Student: The target is a bacterial DUF4406 domain-containing protein: MGGCKIKERIYISGAITGTFDYIDRFAKAQKRLEEQGYSVINPVSVNSAMPNDTSYEEYMEMAFTMLGMCGSIYMLSGWEKSCGANREYGYALAKDKIIIMEEAE

The starting antibody Fv, numbered sequentially along each chain, is: VH: QVQLKQSGPGLVQPGGSLSITCTVSGFDSTGLYVHWVRQSPGKGLEWLGVIWREGETYYNTPFTSRLSINKDNSKSQVFFKMNSLQSNDTAIYYCARGPPMHPALIVYWGQGTLVTVSA VL: DIQMTQSPVILSVSPGERVSFSCRASQSVYLSRHWYQQRTNGSPRLLIKYADLVVSGIPSRFSGSGSGTDFTLSINSVESEDIADYYCQQQYNRQITFGAGTKLELK

Predicted structure:
Amino acid sequence: MGGCKIKERIYISGAITGTFDYIDRFAKAQKRLEEQGYSVINPVSVNSAMPNDTSYEEYMEMAFTMLGMCGSIYMLSGWEKSCGANREYGYALAKDKIIIMEEAE
Amino acid sequence: QVQLKQSGPGLVQPGGSLSITCTVSGFDSTGLYVHWVRQSPGKGLEWLGVIWREGETYYNTPFTSRLSINKDNSKSQVFFKMNSLQSNDTAIYYCARGPPMHPALIVYWGQGTLVTVSA
Amino acid sequence: DIQMTQSPVILSVSPGERVSFSCRASQSVYLSRHWYQQRTNGSPRLLIKYADLVVSGIPSRFSGSGSGTDFTLSINSVESEDIADYYCQQQYNRQITFGAGTKLELK
């Protein structure tokens, strides 16, 4: 048996407010990244269980905690219009995370 | 807590126009966006369209030619206008939105505006 | 463009019975399916989000299941306060679609 291979952990970032299909886009990205061998944190999946009175800043605190667990961030195309994704991008830059961009369609 | 309050007249002549203003309070940095949904006895709930935070609009296909949604961010107001109303447009019209991070979960509803199109 | 079929149109039951509401979409979705209750003269109330997640404050007798094109709302023991119209919702392709609704009434 060879040595243990630790999968690179990656956080998916992208626009949620202002989109119709964010669940599908995050899920498709997760599937593609898992097929490439990543261990994926999908914040849409995690957020789905939160009480409806969860605040935006509470979601952002969760997001920074989850992103902090990852060595890489995957930026969905169109992320530049999202305040939350821009905050995550800034955090990733400050923490020297590997930044990967989805190709625009 | 997000609150939506609607104002506008409820009686419309056939062929006339409907205008409803939705005033939104209690939203945070998710910004000003609302969905519009109507309800009639014959059709139940029917999604009409949305205006997003950045001003993009999407309309349900049957309404694209007669529906216009605009907003004023400084007043936290969204303006719904529909033209060419007929009797089958008689319905309760709602503005509505979701909580943070769940924009398509419609949780917060305005009080509704009963719109009657007289024959 | 997208069709949503809710069945049955009317459910007539006695208190304590188990009931199920069916919702079928013409296209598959990734957990973008939600269920709403609407009582007479009330605004719609979200019951189930993302197919099977019961919203906080909703009685435990409500549950949701399904994936792809077929989704189910269930009440394991109907109470008189459950008399309402029930709607499924999905989102995809820049549209939100509601089903036509199922009316729950008492025998």

Tutor: Every structure and binding outcome here is a prediction from a modeled interface, not a measurement.

Student: What does VH T30R+P100Q do?

Tutor: Predicted binding is weaker. VH T30 in CDR-H1 and P100 in CDR-H3 both lie against target Y56, and neither replacement does, although VH Q100 still reaches target S55 and Y59. VH S29 loses that tyrosine too. Long polar side chains may cover its ring less well than compact ones.

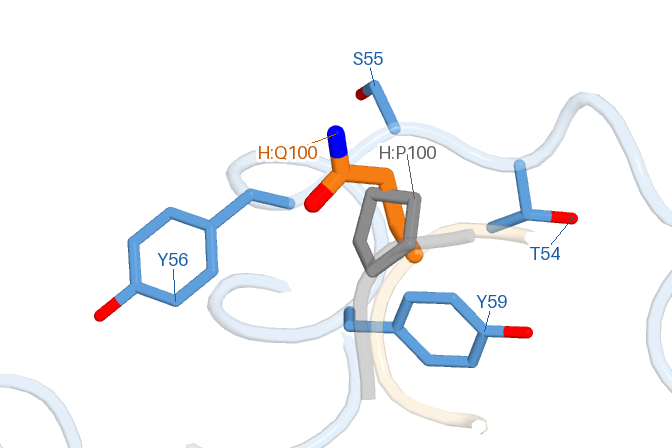
VH P100Q beside target S55, Y56 and Y59, with the old side chain gray, the new one orange and target residues blue. Here and below, any dashes link polar atoms that lie close in one sampled model; only those that persist from model to model count as bonds in the text.

Student: And VH R53G+H102Y?

Tutor: It ranks far lower. VH R53 in CDR-H2 has no stable contact to lose, whereas VH H102 hydrogen-bonds to target Y59 and the backbone of N47. Tyrosine may be too bulky there, but the new complex cannot be modeled reliably, so that is a guess.

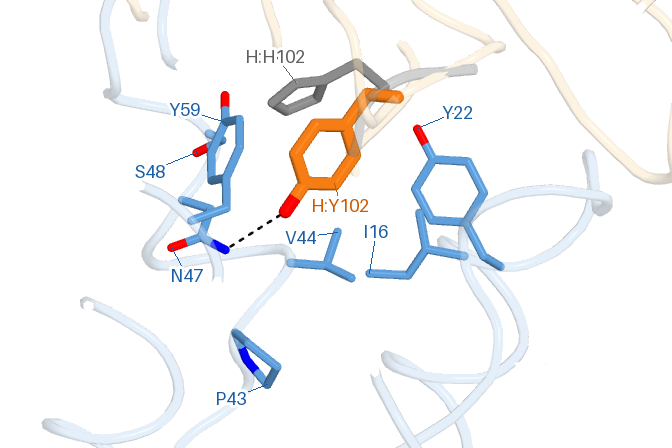
VH H102Y with target Y22, N47, S48 and Y59.

Student: How does VH E56S+P100L fare?

Tutor: Predicted binding is greatly reduced. Neither residue at VH 56 engages the target, and VH L100 keeps proline's partners. Nearby, however, VH M101 loses target Y56, VH P103 loses target I16, and VH Y58 loses target F20. Proline restricts the backbone, so it may hold CDR-H3 in a useful shape.

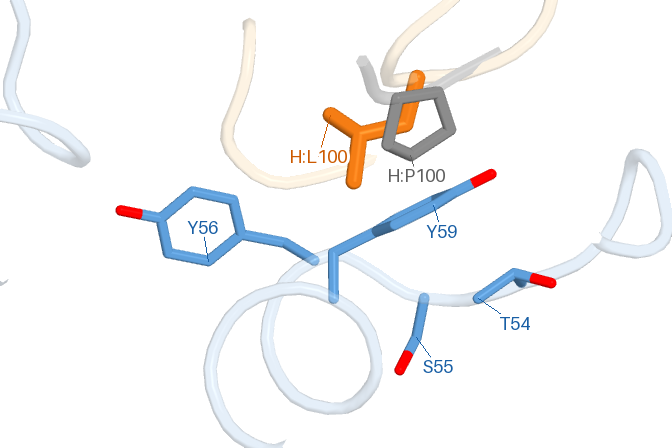
VH P100L with target S55, Y56 and Y59.

Student: What about VH P99T+P100T?

Tutor: The calculation disfavors it. VH T99 sits closer against target N52, and VH T100 hydrogen-bonds to the backbone of target T54, but VH H102 loses both its hydrogen bonds. This again suggests that the loop's shape matters. The starting design remains the current lead.

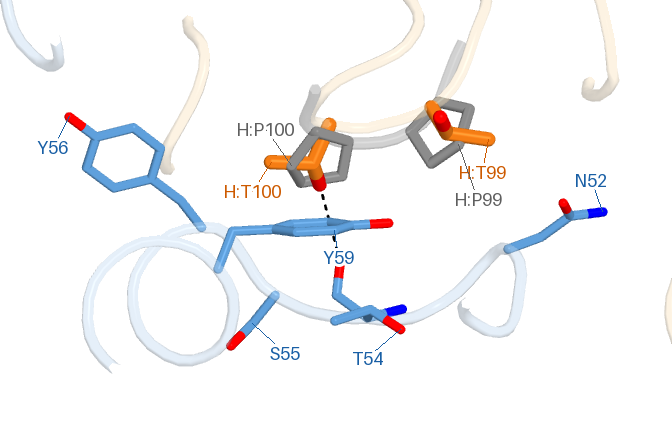
VH P99T+P100T with target N52, T54, Y56 and Y59.

Student: What happens with VH T30V+M101V?

Tutor: It ranks lower. Both valines keep the original contacts with the target's tyrosines, and VH V101 adds target N47, while VH S29 slips off target Y56. These contacts do not clearly explain the decline.

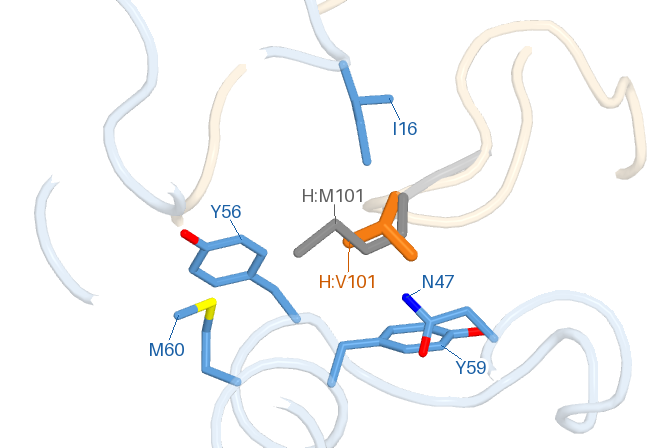
VH M101V with target N47, Y56 and Y59.

Student: And VH R53F+VL Y50M?

Tutor: Predicted binding is stronger, making this the current lead. VH F53 rests on target T17 and G18, where arginine had no lasting contact. In CDR-L2, VL Y50 lay against target S48, while methionine reaches target I23, a suitable nonpolar partner. VH W52 and Y108 gain hydrogen bonds to the target backbone at G18 and N52, respectively, though VH H102 lets go of target N47. Either change could be responsible.

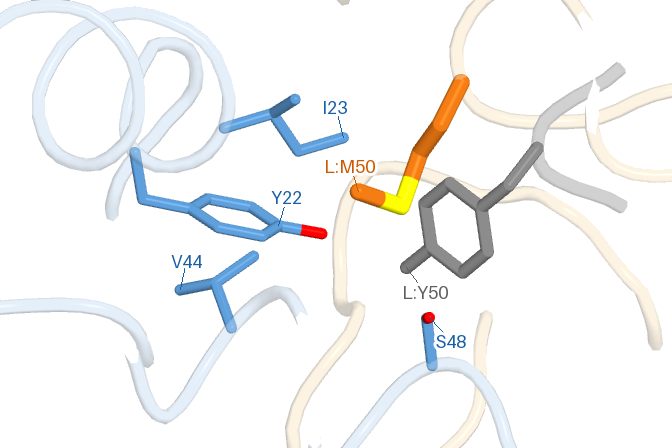
VL Y50M with target I23 and S48.

Student: From there, what does VH M101R+VL L31D do?

Tutor: It is predicted to destabilize the complex. VH R101 keeps target Y56 and Y59 and forms a salt bridge with target E88, but gives up methionine's contact with target I16. In CDR-L1, VL L31 grazes target I23 and D24, while aspartate makes no stable contact, perhaps repelled by that acid. The new salt bridge is apparently not enough.

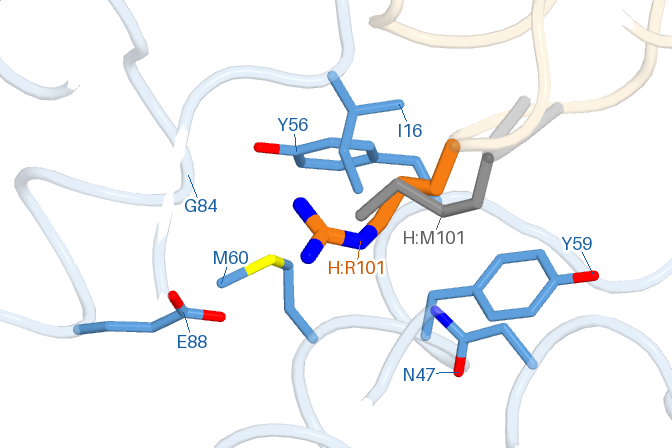
VH M101R with target I16, Y56, Y59 and E88.

Student: How about VL Y30V+S32N?

Tutor: Predicted binding is much weaker. VL Y30 lies on target A27 and hydrogen-bonds through its backbone to target D24, which also bonds to VL S32. Valine loses both contacts, and asparagine merely rests against target I23. Losing this grip on the aspartate is a likely cause.

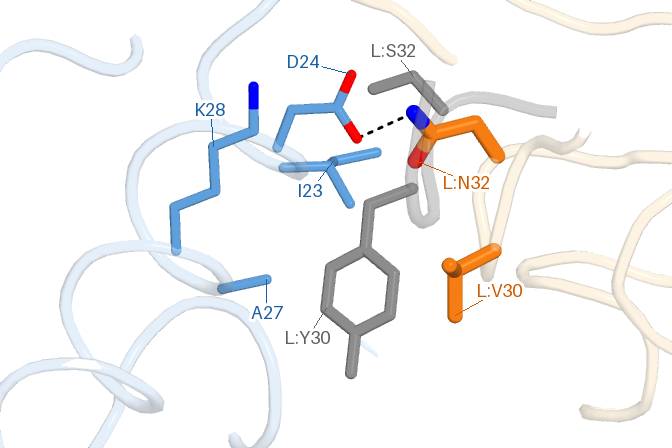
VL Y30V+S32N with target I23, D24 and A27.

Student: What comes of VH D28G+P103E?

Tutor: The calculation favors it, and it becomes the current lead, carrying the earlier pair along. VH G28 gives up aspartate's hydrogen bond to the backbone of target Y56. VH P103 touched target I16 and Y22, whereas glutamate lies against target T17 and hydrogen-bonds to it. VH M101 also gains target M60. A carboxylate suits threonine's hydroxyl, but glycine's flexibility could contribute too.

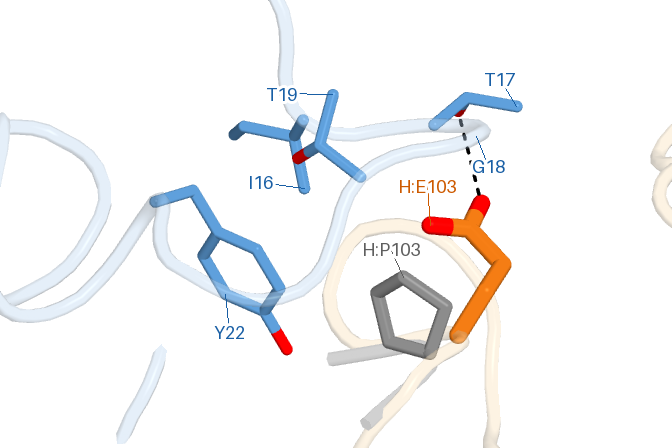
VH P103E with target I16, T17 and Y22.

Student: And VL N93D+I96F?

Tutor: Predicted binding is reduced. In CDR-L3, VL N93 brushes target D21, while aspartate has no steady partner, possibly because like charges repel. VL F96 touches target F20 just as isoleucine does, and VL Y30 loses its backbone bond to target D24.

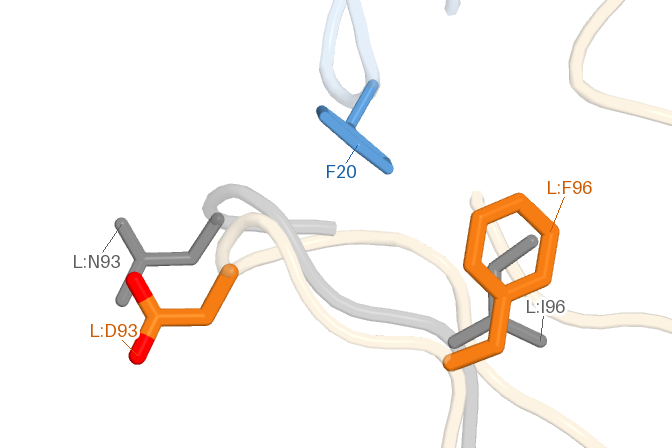
VL N93D+I96F with target F20.

Student: What does VH Y58L+Y108T give?

Tutor: A far lower rank. VH L58 still touches target F20, but VH V50 and VL R94 no longer do, although VH H35 and A104 move in. VH T108 loses tyrosine's hydrogen bond to the backbone of target N52. The smaller side chains may both disturb the pocket around target F20 and fall short of that backbone.

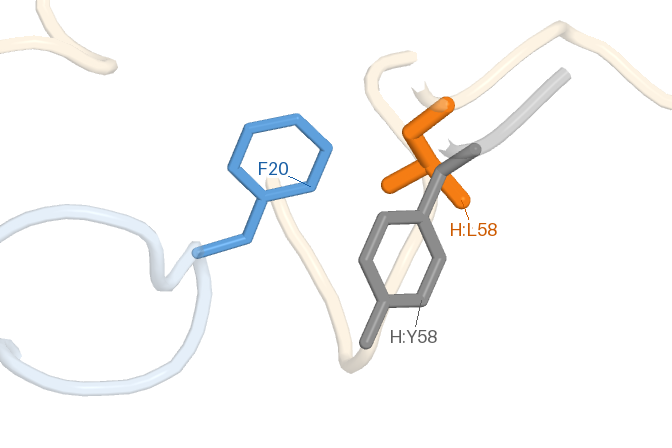
VH Y58L with target F20.

Student: How does VL S32I+I96L compare?

Tutor: It is predicted to destabilize the complex substantially. VL L96 stays on target F20. VL S32, however, bonds to target D24 through both backbone and side chain, and isoleucine trades these bonds for contact with target I23. VL Y30 also loses target D24 and A27. As with asparagine, a larger residue seems to fit serine's place poorly.

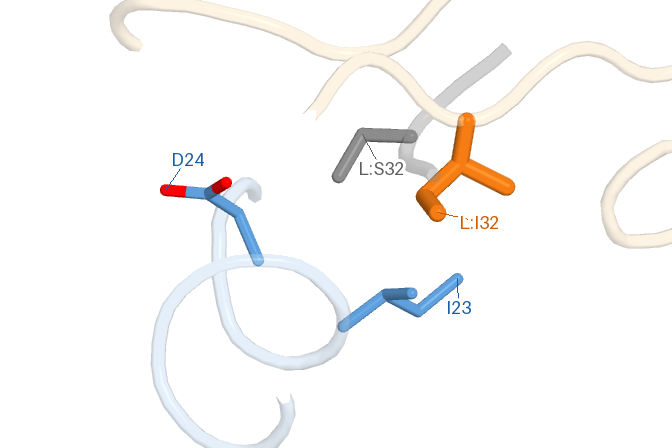
VL S32I with target I23 and D24.

Student: What about VL Y30S+L53G?

Tutor: It ranks lower. VL S30 hydrogen-bonds to target D24 but, like valine, fails to cover target A27, suggesting that tyrosine's ring is useful. VL G53 removes only a glancing contact with target S48. Farther away, VH E103 swaps its bond to target T17 for one to the G18 backbone.

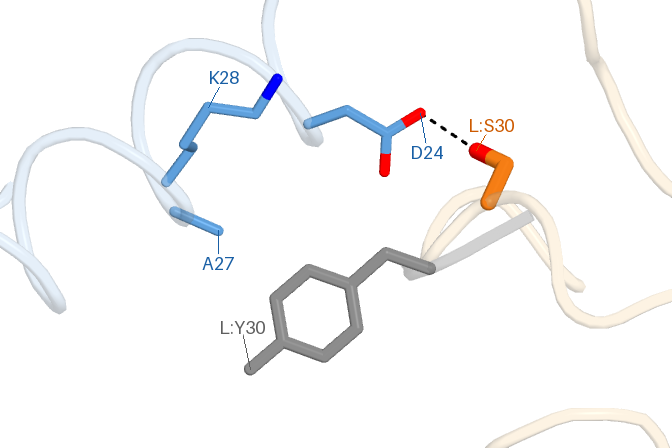
VL Y30S with target D24 and A27.

Student: And VH S29K+W52S?

Tutor: The calculation strongly disfavors it. VH S29 only skims target Y56 and E57, and lysine engages neither. VH W52 lies against target G18 and F20, and serine loses both. VH E103 also loses its bond to target T17. Removing the broad indole ring probably costs most, though the changes are not separated.

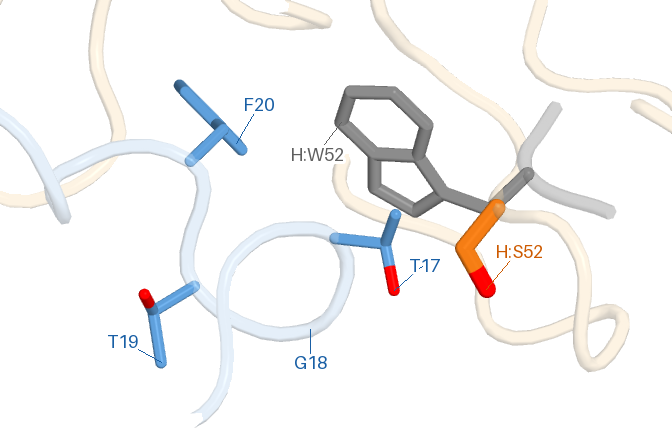
VH W52S with target G18 and F20.

Student: What happens with VL S32D+M50Y?

Tutor: Predicted binding is weaker. The restored VL Y50 touches target I23 and S48, as methionine does. VL D32 rests on target I23 and loses serine's bonds to target D24, like both other replacements, while bringing a negative charge near that acid. The bonds from VH E103 and Y108 disappear as well.

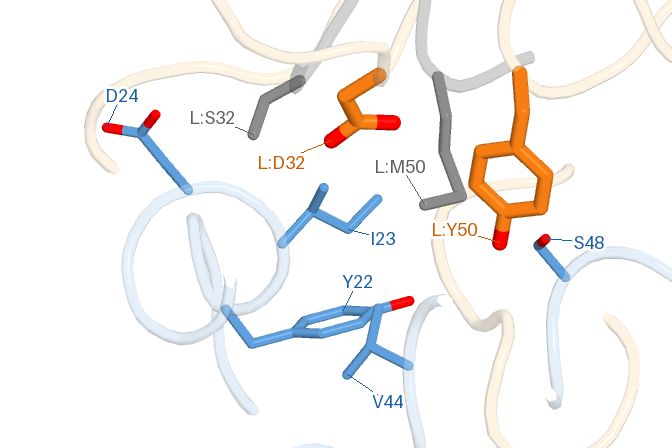
VL S32D+M50Y with target I23, D24 and S48.

Student: Which design is best overall?

Tutor: The current lead, with VH D28G+R53F+P103E and VL Y50M. It ranks far higher than the start, and its interface is predicted with confidence: VH: QVQLKQSGPGLVQPGGSLSITCTVSGFGSTGLYVHWVRQSPGKGLEWLGVIWFEGETYYNTPFTSRLSINKDNSKSQVFFKMNSLQSNDTAIYYCARGPPMHEALIVYWGQGTLVTVSA VL: DIQMTQSPVILSVSPGERVSFSCRASQSVYLSRHWYQQRTNGSPRLLIKMADLVVSGIPSRFSGSGSGTDFTLSINSVESEDIADYYCQQQYNRQITFGAGTKLELK

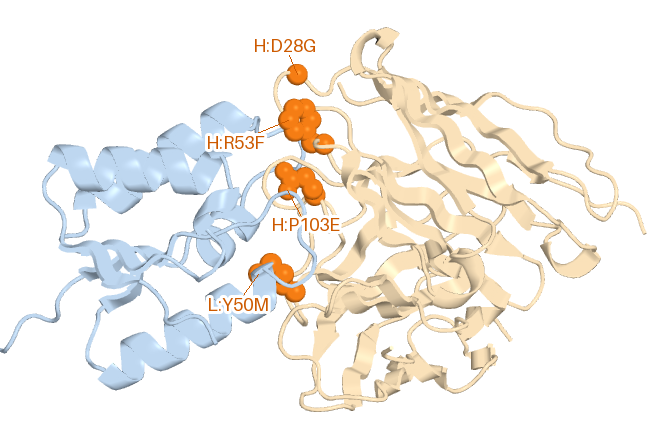
The final complex, with the target pale blue, the binder pale orange and side chains that differ from the start as orange spheres.

Student: So what does this target want from a binder?

Tutor: The predictions favor enclosing target F20 with aromatic and aliphatic side chains: VH W47, V50, W52 and Y58, plus VL I96, with VL R94 alongside and VL Q91 bonding to its backbone. They favor VH T30, P100 and M101 against the target's Y56 and Y59 patch, and nonpolar VL M50 at target I23.

Around that core, they favor well-placed hydrogen bonds: small VL S32 and the CDR-L1 backbone to target D24, with VL Y30 covering target A27, and VH H102, E103 and Y108 to target Y22, T17 and the N52 backbone, respectively. VH F53 belongs to an improving pair but has no steady contact in the final model, so its role is uncertain.

They disfavor designs that shrink the aromatics around target F20, replace VH P100, enlarge VL S32 or put acids beside target D21 and D24. Because every change comes paired with another, each single-position preference is an inference.